The target was a bacterial DUF1858 domain-containing protein, possibly a single domain of it, with this sequence: MENSGAVTEAETTTETKPQFTGQTTVGEALRIHPEAGLVLASFHLGGCSHCGINEIETLEQICMGYGVPLDALLASMNALLED

The starting binder was a nanobody, numbered here sequentially along its chain: EVQLVESGGGLVQPGGSLRLSCAASGRTSSILIMAWYRQAPGKGRELVAGINTGGTTAYADSVKGRFTISRDNAKNTLYLQMNSLRPEDTAVYYCVARAPVGRDEGIGPVELKSYWGQGTLVTVSS

A model of the two together, with the target as the first chain:
């Protein structure tokens, strides 16, 4: 009968935006948004190379290691995507 | 509440230099990140450079080595020094400040709100 219904519902998006989650790695975060590193540094998560943190660590892992509330970090990072 | 006023835009020849300023007022002590974005005709808005309260900076690849972001915390003013300007740098440049929402009113500090200036036009043309 009808293959797609010609009306595309522009108001209903299938994907809002990529989002940062606790499973996002540091490396992925830096590639997703150029300000991500600034947010991380604001929580003091980018200042200690001796801590063994690398781009393969997840945001959840570095938050636990540094005692940073993951929810606060994610809220700040995801706000970058609201532009 | 944060208000931003940009200045310093104008017409400049390729290879020239220009310095943009962005004066912040209001509740500036909570600002976490300040940045410059630009929007060229027919294109989307893109990050040019950003800086956080600790002085960490980030730059778009297209401007690295030519542009320098800085801030004067005492004056609450963000600067963008633009050197070696090219025609593709022509755009409206916007200042943005990102600060936590909330106070004792029960809004947590985990959410950032973005405050944008009205923009300043930079035209690079021979």
């Amino acid at each position: 009968m009808e293959n797609s219904g010609a009306v595309t519902e522009a108001e209903t998006t299938t994907e809002t935006k990529p989002q940062f989650t606790g499973q996002t790695t540091v490396g992925e975060a830096l590639r997703i948004h150029p300000e991500a590193g600034l947010v991380l540094a604001s929580f003091h998560l980018g200042g200690c190379s001796h801590c063994g943190i690398n781009e393969i660590e997840t945001l959840e892992q570095i938050c636990m290691g540094y005692g940073v509330p993951l929810d606060a970090l994610l809220a700040s990072m995801n706000a970058l995507l609201e532009d | 509440e944060v208000q931003l006023v940009e200045s310093g835009g104008g017409l400049v020849q390729p290879g020239g230099s220009l310095r943009l300023s962005c004066a912040a007022s209001g509740r500036t002590s909570s600002i976490l990140i300040m940045a410059w974005y630009r929007q060229a005709p027919g294109k989307g808005r893109e990050l040019v450079a950003g800086i956080n309260t600790g002085g960490t900076t980030a730059y778009a690849d297209s401007v690295k080595g030519r542009f320098t972001i800085s801030r004067d915390n005492a004056k609450n003013t963000l600067y963008l020094q633009m050197n070696s300007l090219r025609p593709e740098d022509t755009a409206v440049y916007y200042c943005v400040a990102r600060a936590p929402v909330g106070r004792d009113e029960g809004i947590g500090p985990v959410e950032l709100k973005s405050y944008w200036g009205q923009g300043t036009l930079v035209t690079v043309s021979s």

The site was largely helical. Binder residues I33, N52, T56 and A58, from CDR1 and CDR2, gathered around the target's hydrophobic L38. The target's acidic E35 and D83 met the binder's framework Y37 and CDR3 R98, while L112, also in CDR3, rested on target S76. Everything said here about binding, structures and outcomes alike, came from computer predictions rather than measurements.

Each variant was made from the best design up to that point, called the parent, and compared with it.

## Variant 1: I33→F

Binder I33, in CDR1, lay against target L38 and V39, and was replaced with phenylalanine. The variant came out behind in the prediction. It had no reliable placement on the target. Phenylalanine kept the hydrophobic character, so the trouble may have been fitting a broad, rigid ring where a compact, branched side chain had sat.

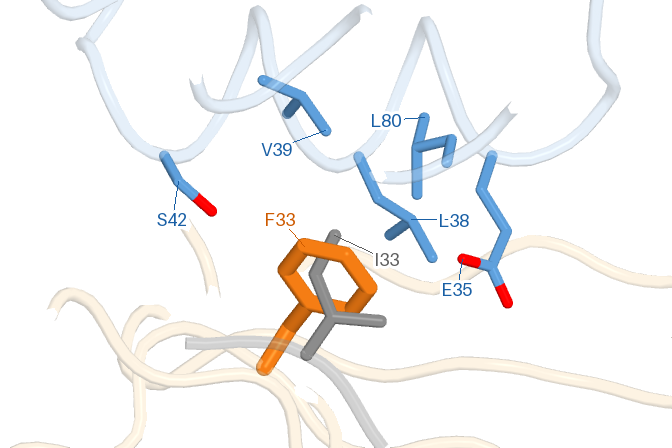
I33→F beside target E35, L38, V39, S42 and L80, with the old side chain gray, the new one orange and target residues blue. These views use one predicted model apiece and draw its polar contacts as dashes; the text goes by what most predictions agree on, which may be fewer bonds.

## Variant 2: I33→N

The same isoleucine, resting on target L38 and V39, next became asparagine. The prediction put this variant behind the parent, and its position on the target was uncertain. Asparagine is close to isoleucine in size, but its amide needs hydrogen-bond partners, which two hydrocarbon side chains presumably could not offer.

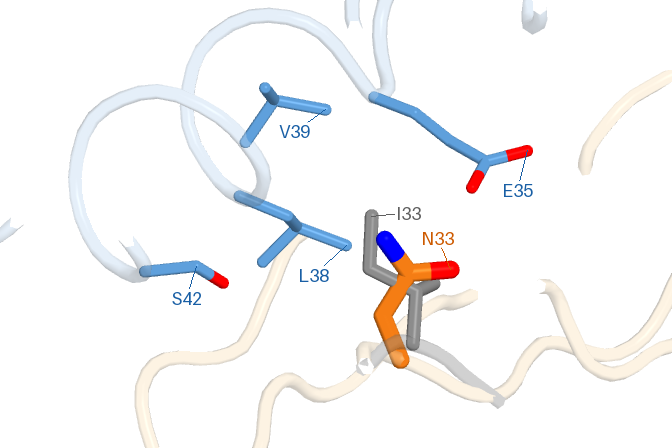
I33→N laid onto the parent's pose, with target E35, L38, V39 and S42.

## Variant 3: E111→H

In the binder's CDR3, E111 only grazed target A75. With histidine in its place, the variant came out about level, and the parent was kept. The ring did settle against A75, but apparently neither that contact nor the removal of a negative charge counted for much.

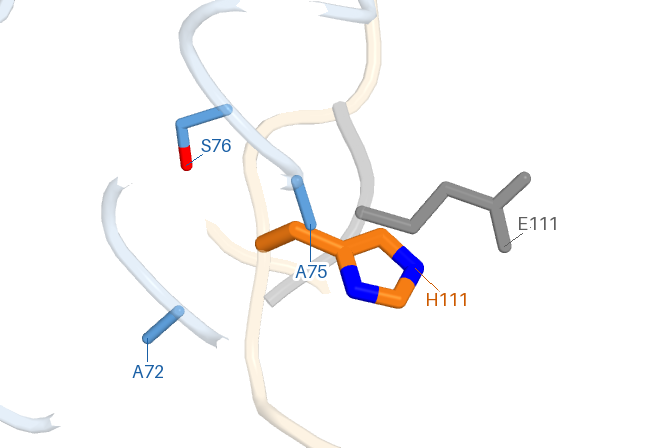
E111→H near target A72, A75 and S76.

## Variant 4: A35→L

Leucine replaced the binder's A35, a CDR1 residue in faint contact with the target's E35. This design fell behind in the prediction. No dependable complex emerged. There may have been too little room for leucine, which would also have brought a greasy side chain close to a charged one.

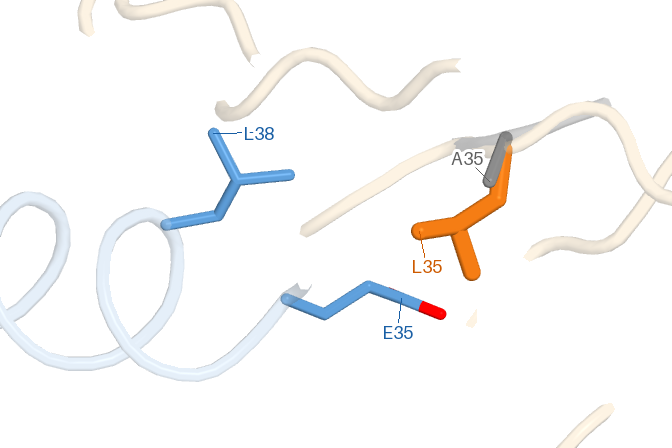
A35→L laid onto the parent's pose, with target E35 and L38.

## Variant 5: E111→G

Binder E111, with its glancing contact to target A75, now became glycine. The variant came out far ahead in the prediction and became the parent. G111 itself only brushed target A75 and S76, so its contacts did not explain the gain. Since histidine had also removed the charge without helping, the likelier cause was glycine's small size or backbone freedom, which could have let CDR3 lie more comfortably along the helix.

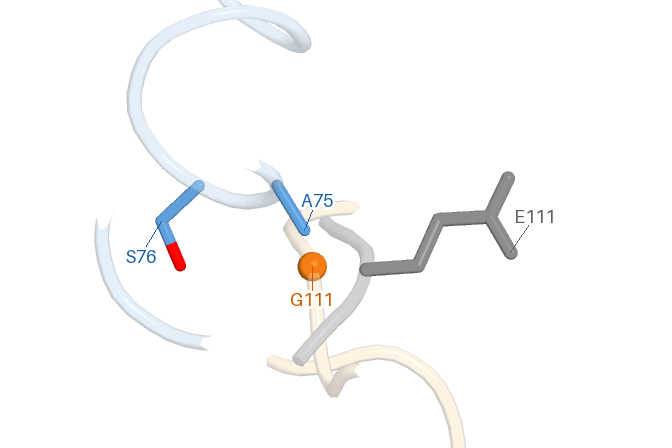
E111→G beside target A75 and S76.

## Variant 6: R98→Y

Binder R98, in CDR3, formed salt bridges with target E35 and D83 and lay against E35 and L80. Replacing it with tyrosine left the design far behind the parent, with no trustworthy pose. Arginine offers a positive tip for the acids and a long hydrocarbon stem for packing. A neutral ring probably could not do both jobs.

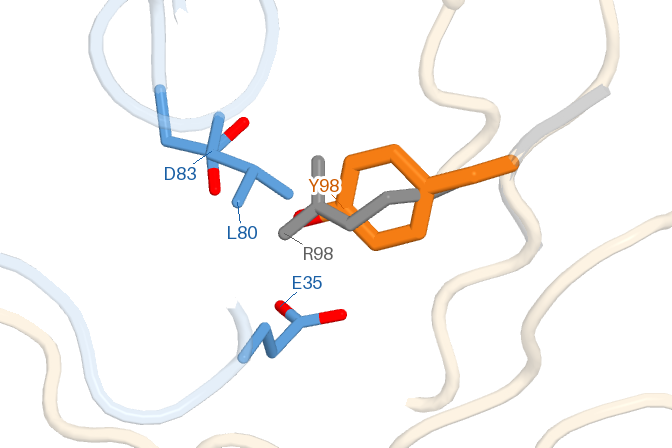
R98→Y laid onto the parent's pose, with target E35, L80 and D83.

## Variant 7: T56→G

In CDR2, binder T56 sat against target L38 and A41, and was cut back to glycine. The prediction placed the result far behind. G56 kept only a trace of contact with L38, and binder N52 lost a hydrogen bond to target S42. The threonine therefore seemed both to cover the helix and to steady its own loop, where glycine's flexibility may have been a liability.

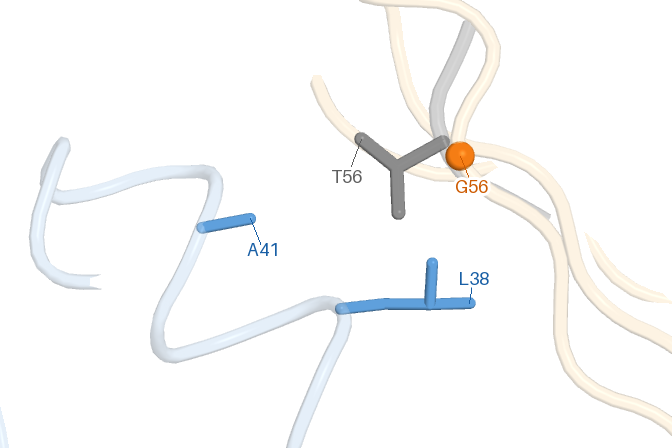
T56→G beside target L38 and A41.

## Variant 8: G54→L and P100→I

Two binder replacements came together, G54→L in CDR2 and P100→I in CDR3. Neither old residue had a consistent contact with the target. The pair came out ahead, and both were carried forward. L54 now reached target S42 and H44, while I100 still found no regular partner. The added packing was a plausible explanation, but removing a proline could also have altered CDR3, and neither change was tried alone.

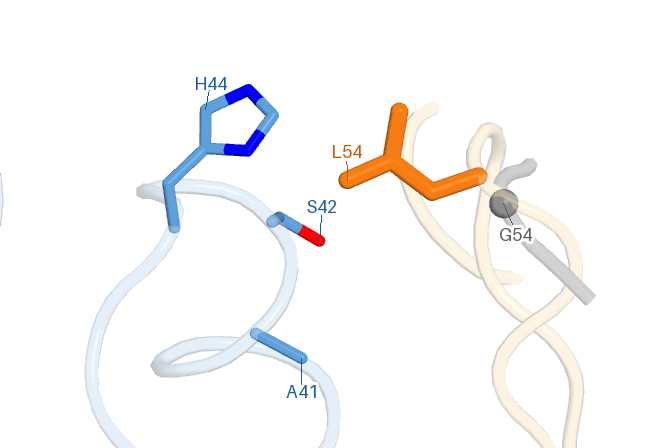
G54→L with target A41, S42 and H44.

## Variant 9: I33→R

Arginine took the place of binder I33, the CDR1 residue lying on target L38 and V39. This variant finished far behind in the prediction and could not be placed with confidence. A long, charged side chain was probably a poor match for that hydrophobic patch. With aromatic and polar replacements also trailing, the position appeared to depend on both shape and hydrophobicity.

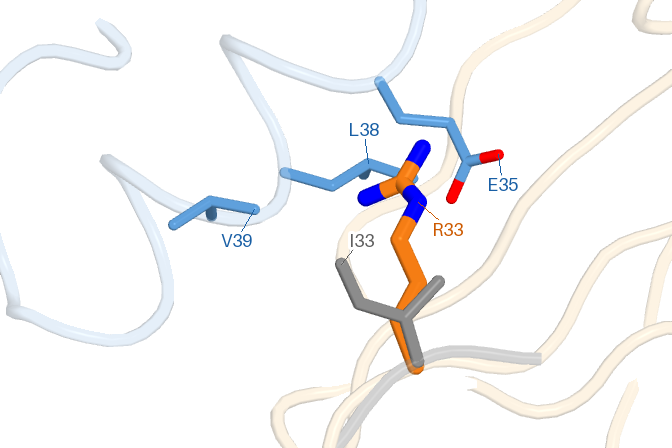
I33→R laid onto the parent's pose, with target E35, L38 and V39.

## Variant 10: A58→W and L112→I

Binder A58, in CDR2, touched target L38 and became tryptophan, while L112, in CDR3, touched target S76 and became isoleucine. Together they came out far behind. Yet W58 met target P34 as well as L38, and I112 met A79 as well as S76, so the contacts alone did not account for the loss. The bulky ring or isoleucine's branch near the backbone might have strained the fit, but their effects could not be separated.

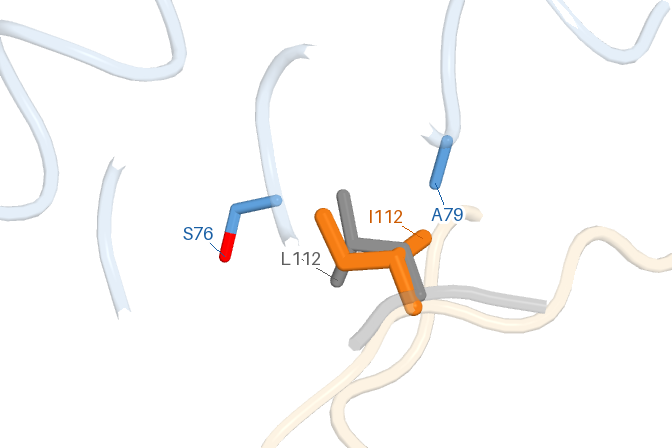
L112→I beside target S76 and A79.

## Variant 11: A35→R and L112→H

This variant put arginine at binder A35, which lightly touched target E35, and histidine at binder L112, which rested on target S76. It trailed far behind the parent, and no convincing arrangement was predicted. An arginine near a glutamate can look attractive, but a salt bridge needs room to form. Crowding there, added polarity at binder position 112, or both could have been responsible.

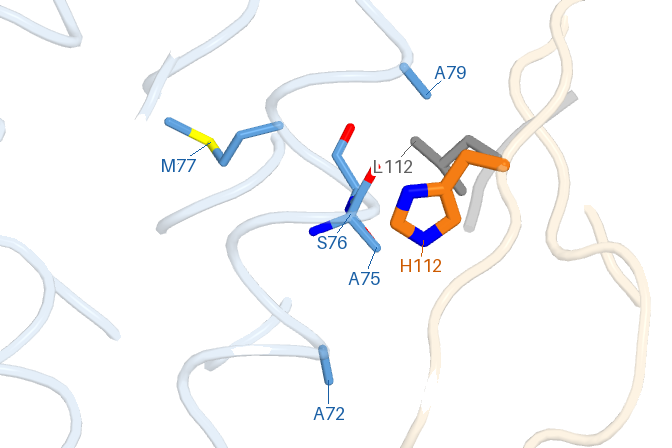
L112→H laid onto the parent's pose, with target A72, A75, S76, M77 and A79.

## Variant 12: T56→F and R98→N

Phenylalanine replaced binder T56, which covered target L38 and A41. Asparagine replaced binder R98, which paired with target E35 and D83 and leaned on L80. In the prediction, the combination landed far behind, without a well-defined pose. A short, neutral asparagine could not have kept the salt bridges, making it a likely contributor, although the large ring in CDR2 may also have interfered.

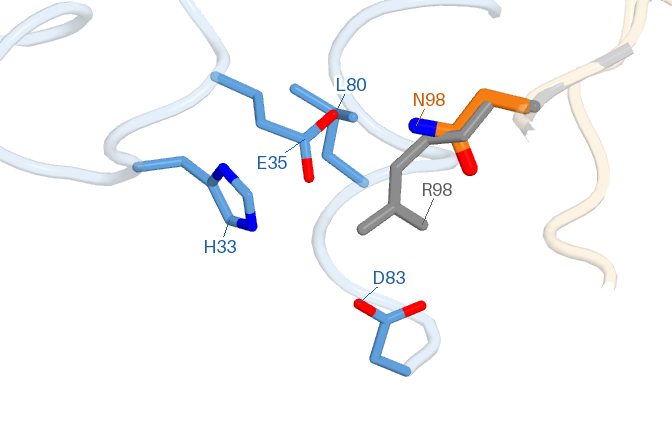
R98→N laid onto the parent's pose, with target H33, E35, L80 and D83.

## Variant 13: L54→Y and V110→I

Binder L54, against target S42 and H44, became tyrosine, and binder V110, which skimmed target A72, A75 and S76, became isoleucine. The prediction was essentially a tie, so neither replacement was kept. Y54 met the same partners as leucine, and I110 added only a faint contact with target D71. Both positions may have been open enough to accept extra bulk, though opposing effects could have cancelled.

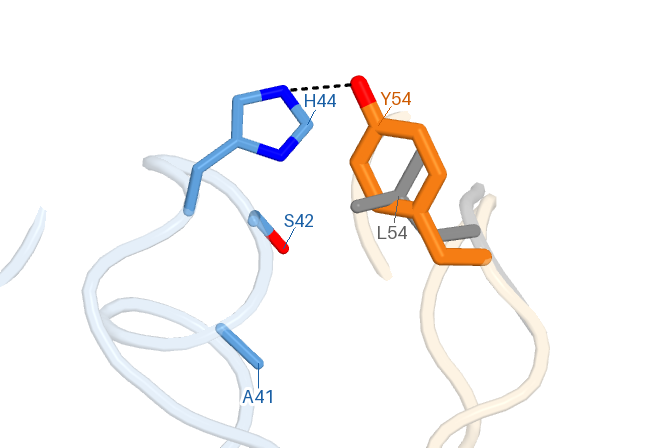
L54→Y with target A41, S42 and H44.

## Variant 14: G108→Y

Binder G108, in CDR3, had no lasting contact with the target and was replaced with tyrosine. This variant came out ahead and took over as the parent. Y108 lay against target F43, V68 and P69 and formed a hydrogen bond to the backbone of G67. Nearby, binder P109 gained contact with target F43, and the backbones of P109 and G111 gained hydrogen bonds to target S76. Tyrosine, with a ring for hydrophobic neighbors and a hydroxyl for a polar partner, seemed to anchor this whole stretch of the loop.

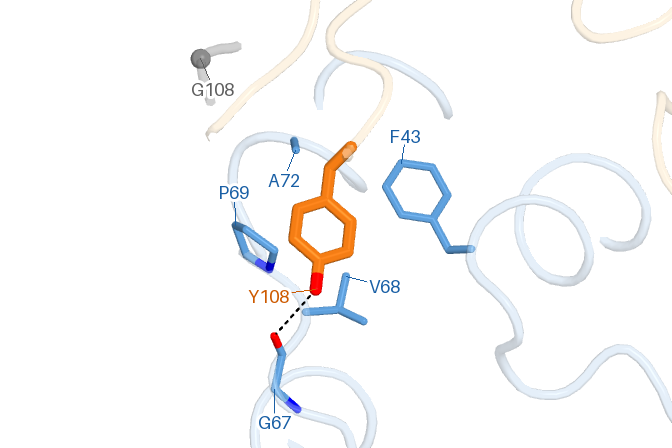
G108→Y, with the old binder laid onto the new pose, beside target F43, G67, V68, P69 and A72.

## Variant 15: A58→V

Back in CDR2, valine replaced binder A58, a neighbor of target L38. The variant ran about even with the parent, which stayed in place. V58 touched the same leucine and gained no new partner, suggesting that a little extra bulk fitted here but had little to do.

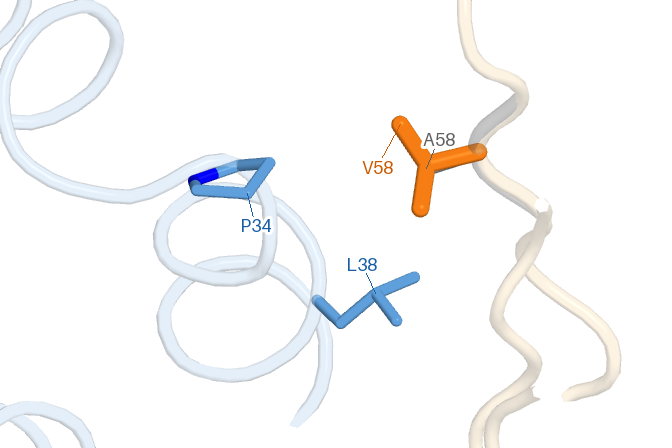
A58→V near target P34 and L38.

## Variant 16: R98→Y and G111→T

Binder R98, still bridging target E35 and D83 and touching L80, became tyrosine. Binder G111, whose backbone was hydrogen-bonded to target S76, became threonine. The prediction left this pair far behind and gave no secure placement. R98→Y alone had been very costly in an earlier parent and may have been enough here, so threonine's own effect remained unknown.

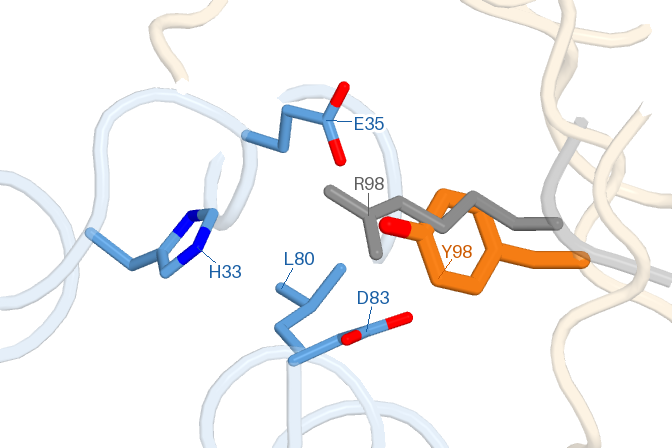
R98→Y with target H33, E35, L80 and D83.

## Variant 17: L112→V

Binder L112, in CDR3, now lay on target S76 and A79, and was shortened to valine. That design came out behind. V112 kept both partners, but other binder residues lost theirs: Y108 its hydrogen bond to the target's G67 backbone, P109 its backbone hydrogen bond to target S76, and V110 its packing against target A72. Leucine's length and shape probably helped position the preceding part of the loop.

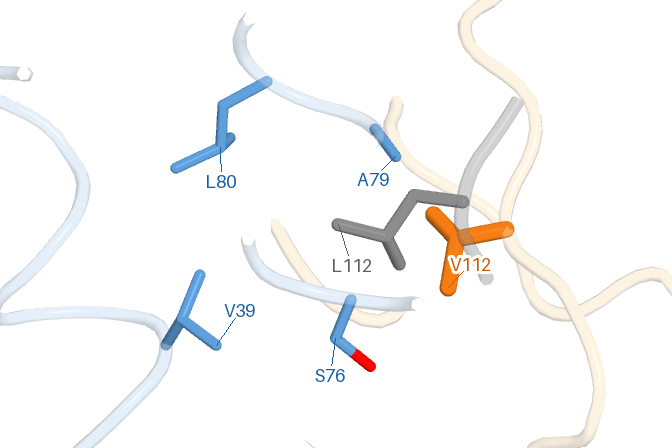
L112→V with target V39, S76, A79 and L80.

## Variant 18: P109→L

Leucine replaced binder P109, which sat against target F43 and made a backbone hydrogen bond to target S76. The variant ended up behind the parent in the prediction. L109 held no persistent contact, and neighboring Y108 lost its packing on target F43 and V68 along with its hydrogen bond to G67. Proline's constrained backbone had likely maintained the bend that presented the tyrosine to the target.

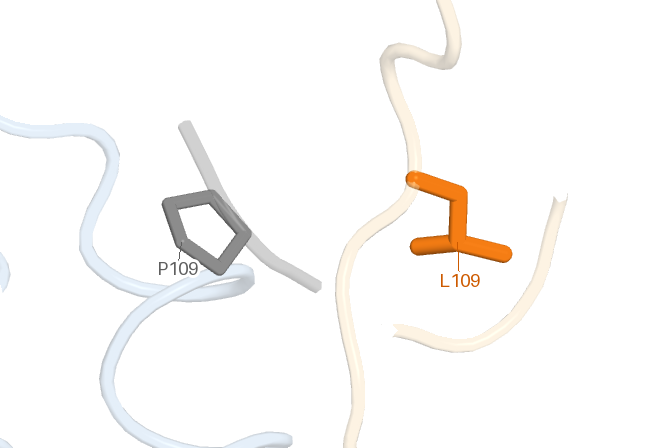
P109→L, with the old binder laid onto the new pose and no target residue near enough to draw.

## The best design and what the target favored

The best design overall was variant 14, which carried G54→L, P100→I, G108→Y and E111→G. It came out far ahead of the start, with a confidently predicted interface.

Its sequence was: EVQLVESGGGLVQPGGSLRLSCAASGRTSSILIMAWYRQAPGKGRELVAGINTLGTTAYADSVKGRFTISRDNAKNTLYLQMNSLRPEDTAVYYCVARAIVGRDEGIYPVGLKSYWGQGTLVTVSS

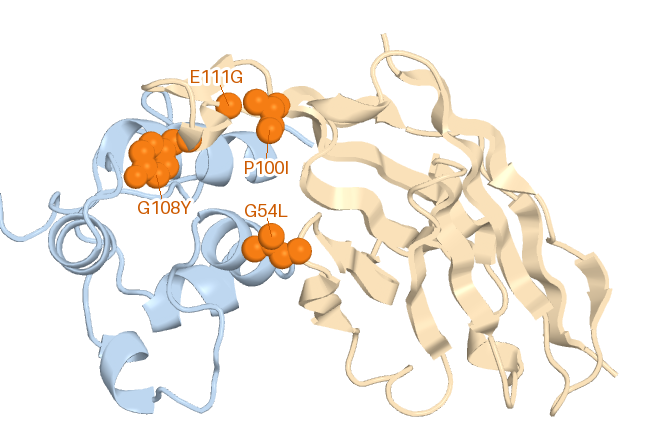
The whole final complex, with the target pale blue, the binder pale orange and the side chains that differ from the start as orange spheres.

Around target L38 and V39, the predictions favored compact binder side chains: isoleucine at 33, threonine at 56, and alanine or valine at 58. Binder N52 added hydrogen bonds to the target's L38 backbone and S42. Leucine at binder position 54 reached target H44, though its benefit was never separated from that of I100.

At the target's acidic E35 and D83, they favored arginine at binder position 98, which paired with both acids while lying against L80. The framework's Y37 and W116 also touched these acids, but were never varied.

Along target F43, the G67 to P69 loop and the helix bearing S76, they favored a precisely shaped CDR3. It had tyrosine at 108 for packing and hydrogen bonding, proline at 109, glycine at 111 and leucine at 112, the last three probably helping to set the path of the backbone.

The predictions argued against aromatic, polar or charged replacements at binder position 33, extra bulk at 35, glycine at 56, and the loss of arginine at 98. They also argued against exchanging P109 for leucine or shortening L112, where a single replacement cost neighboring residues their contacts with the target.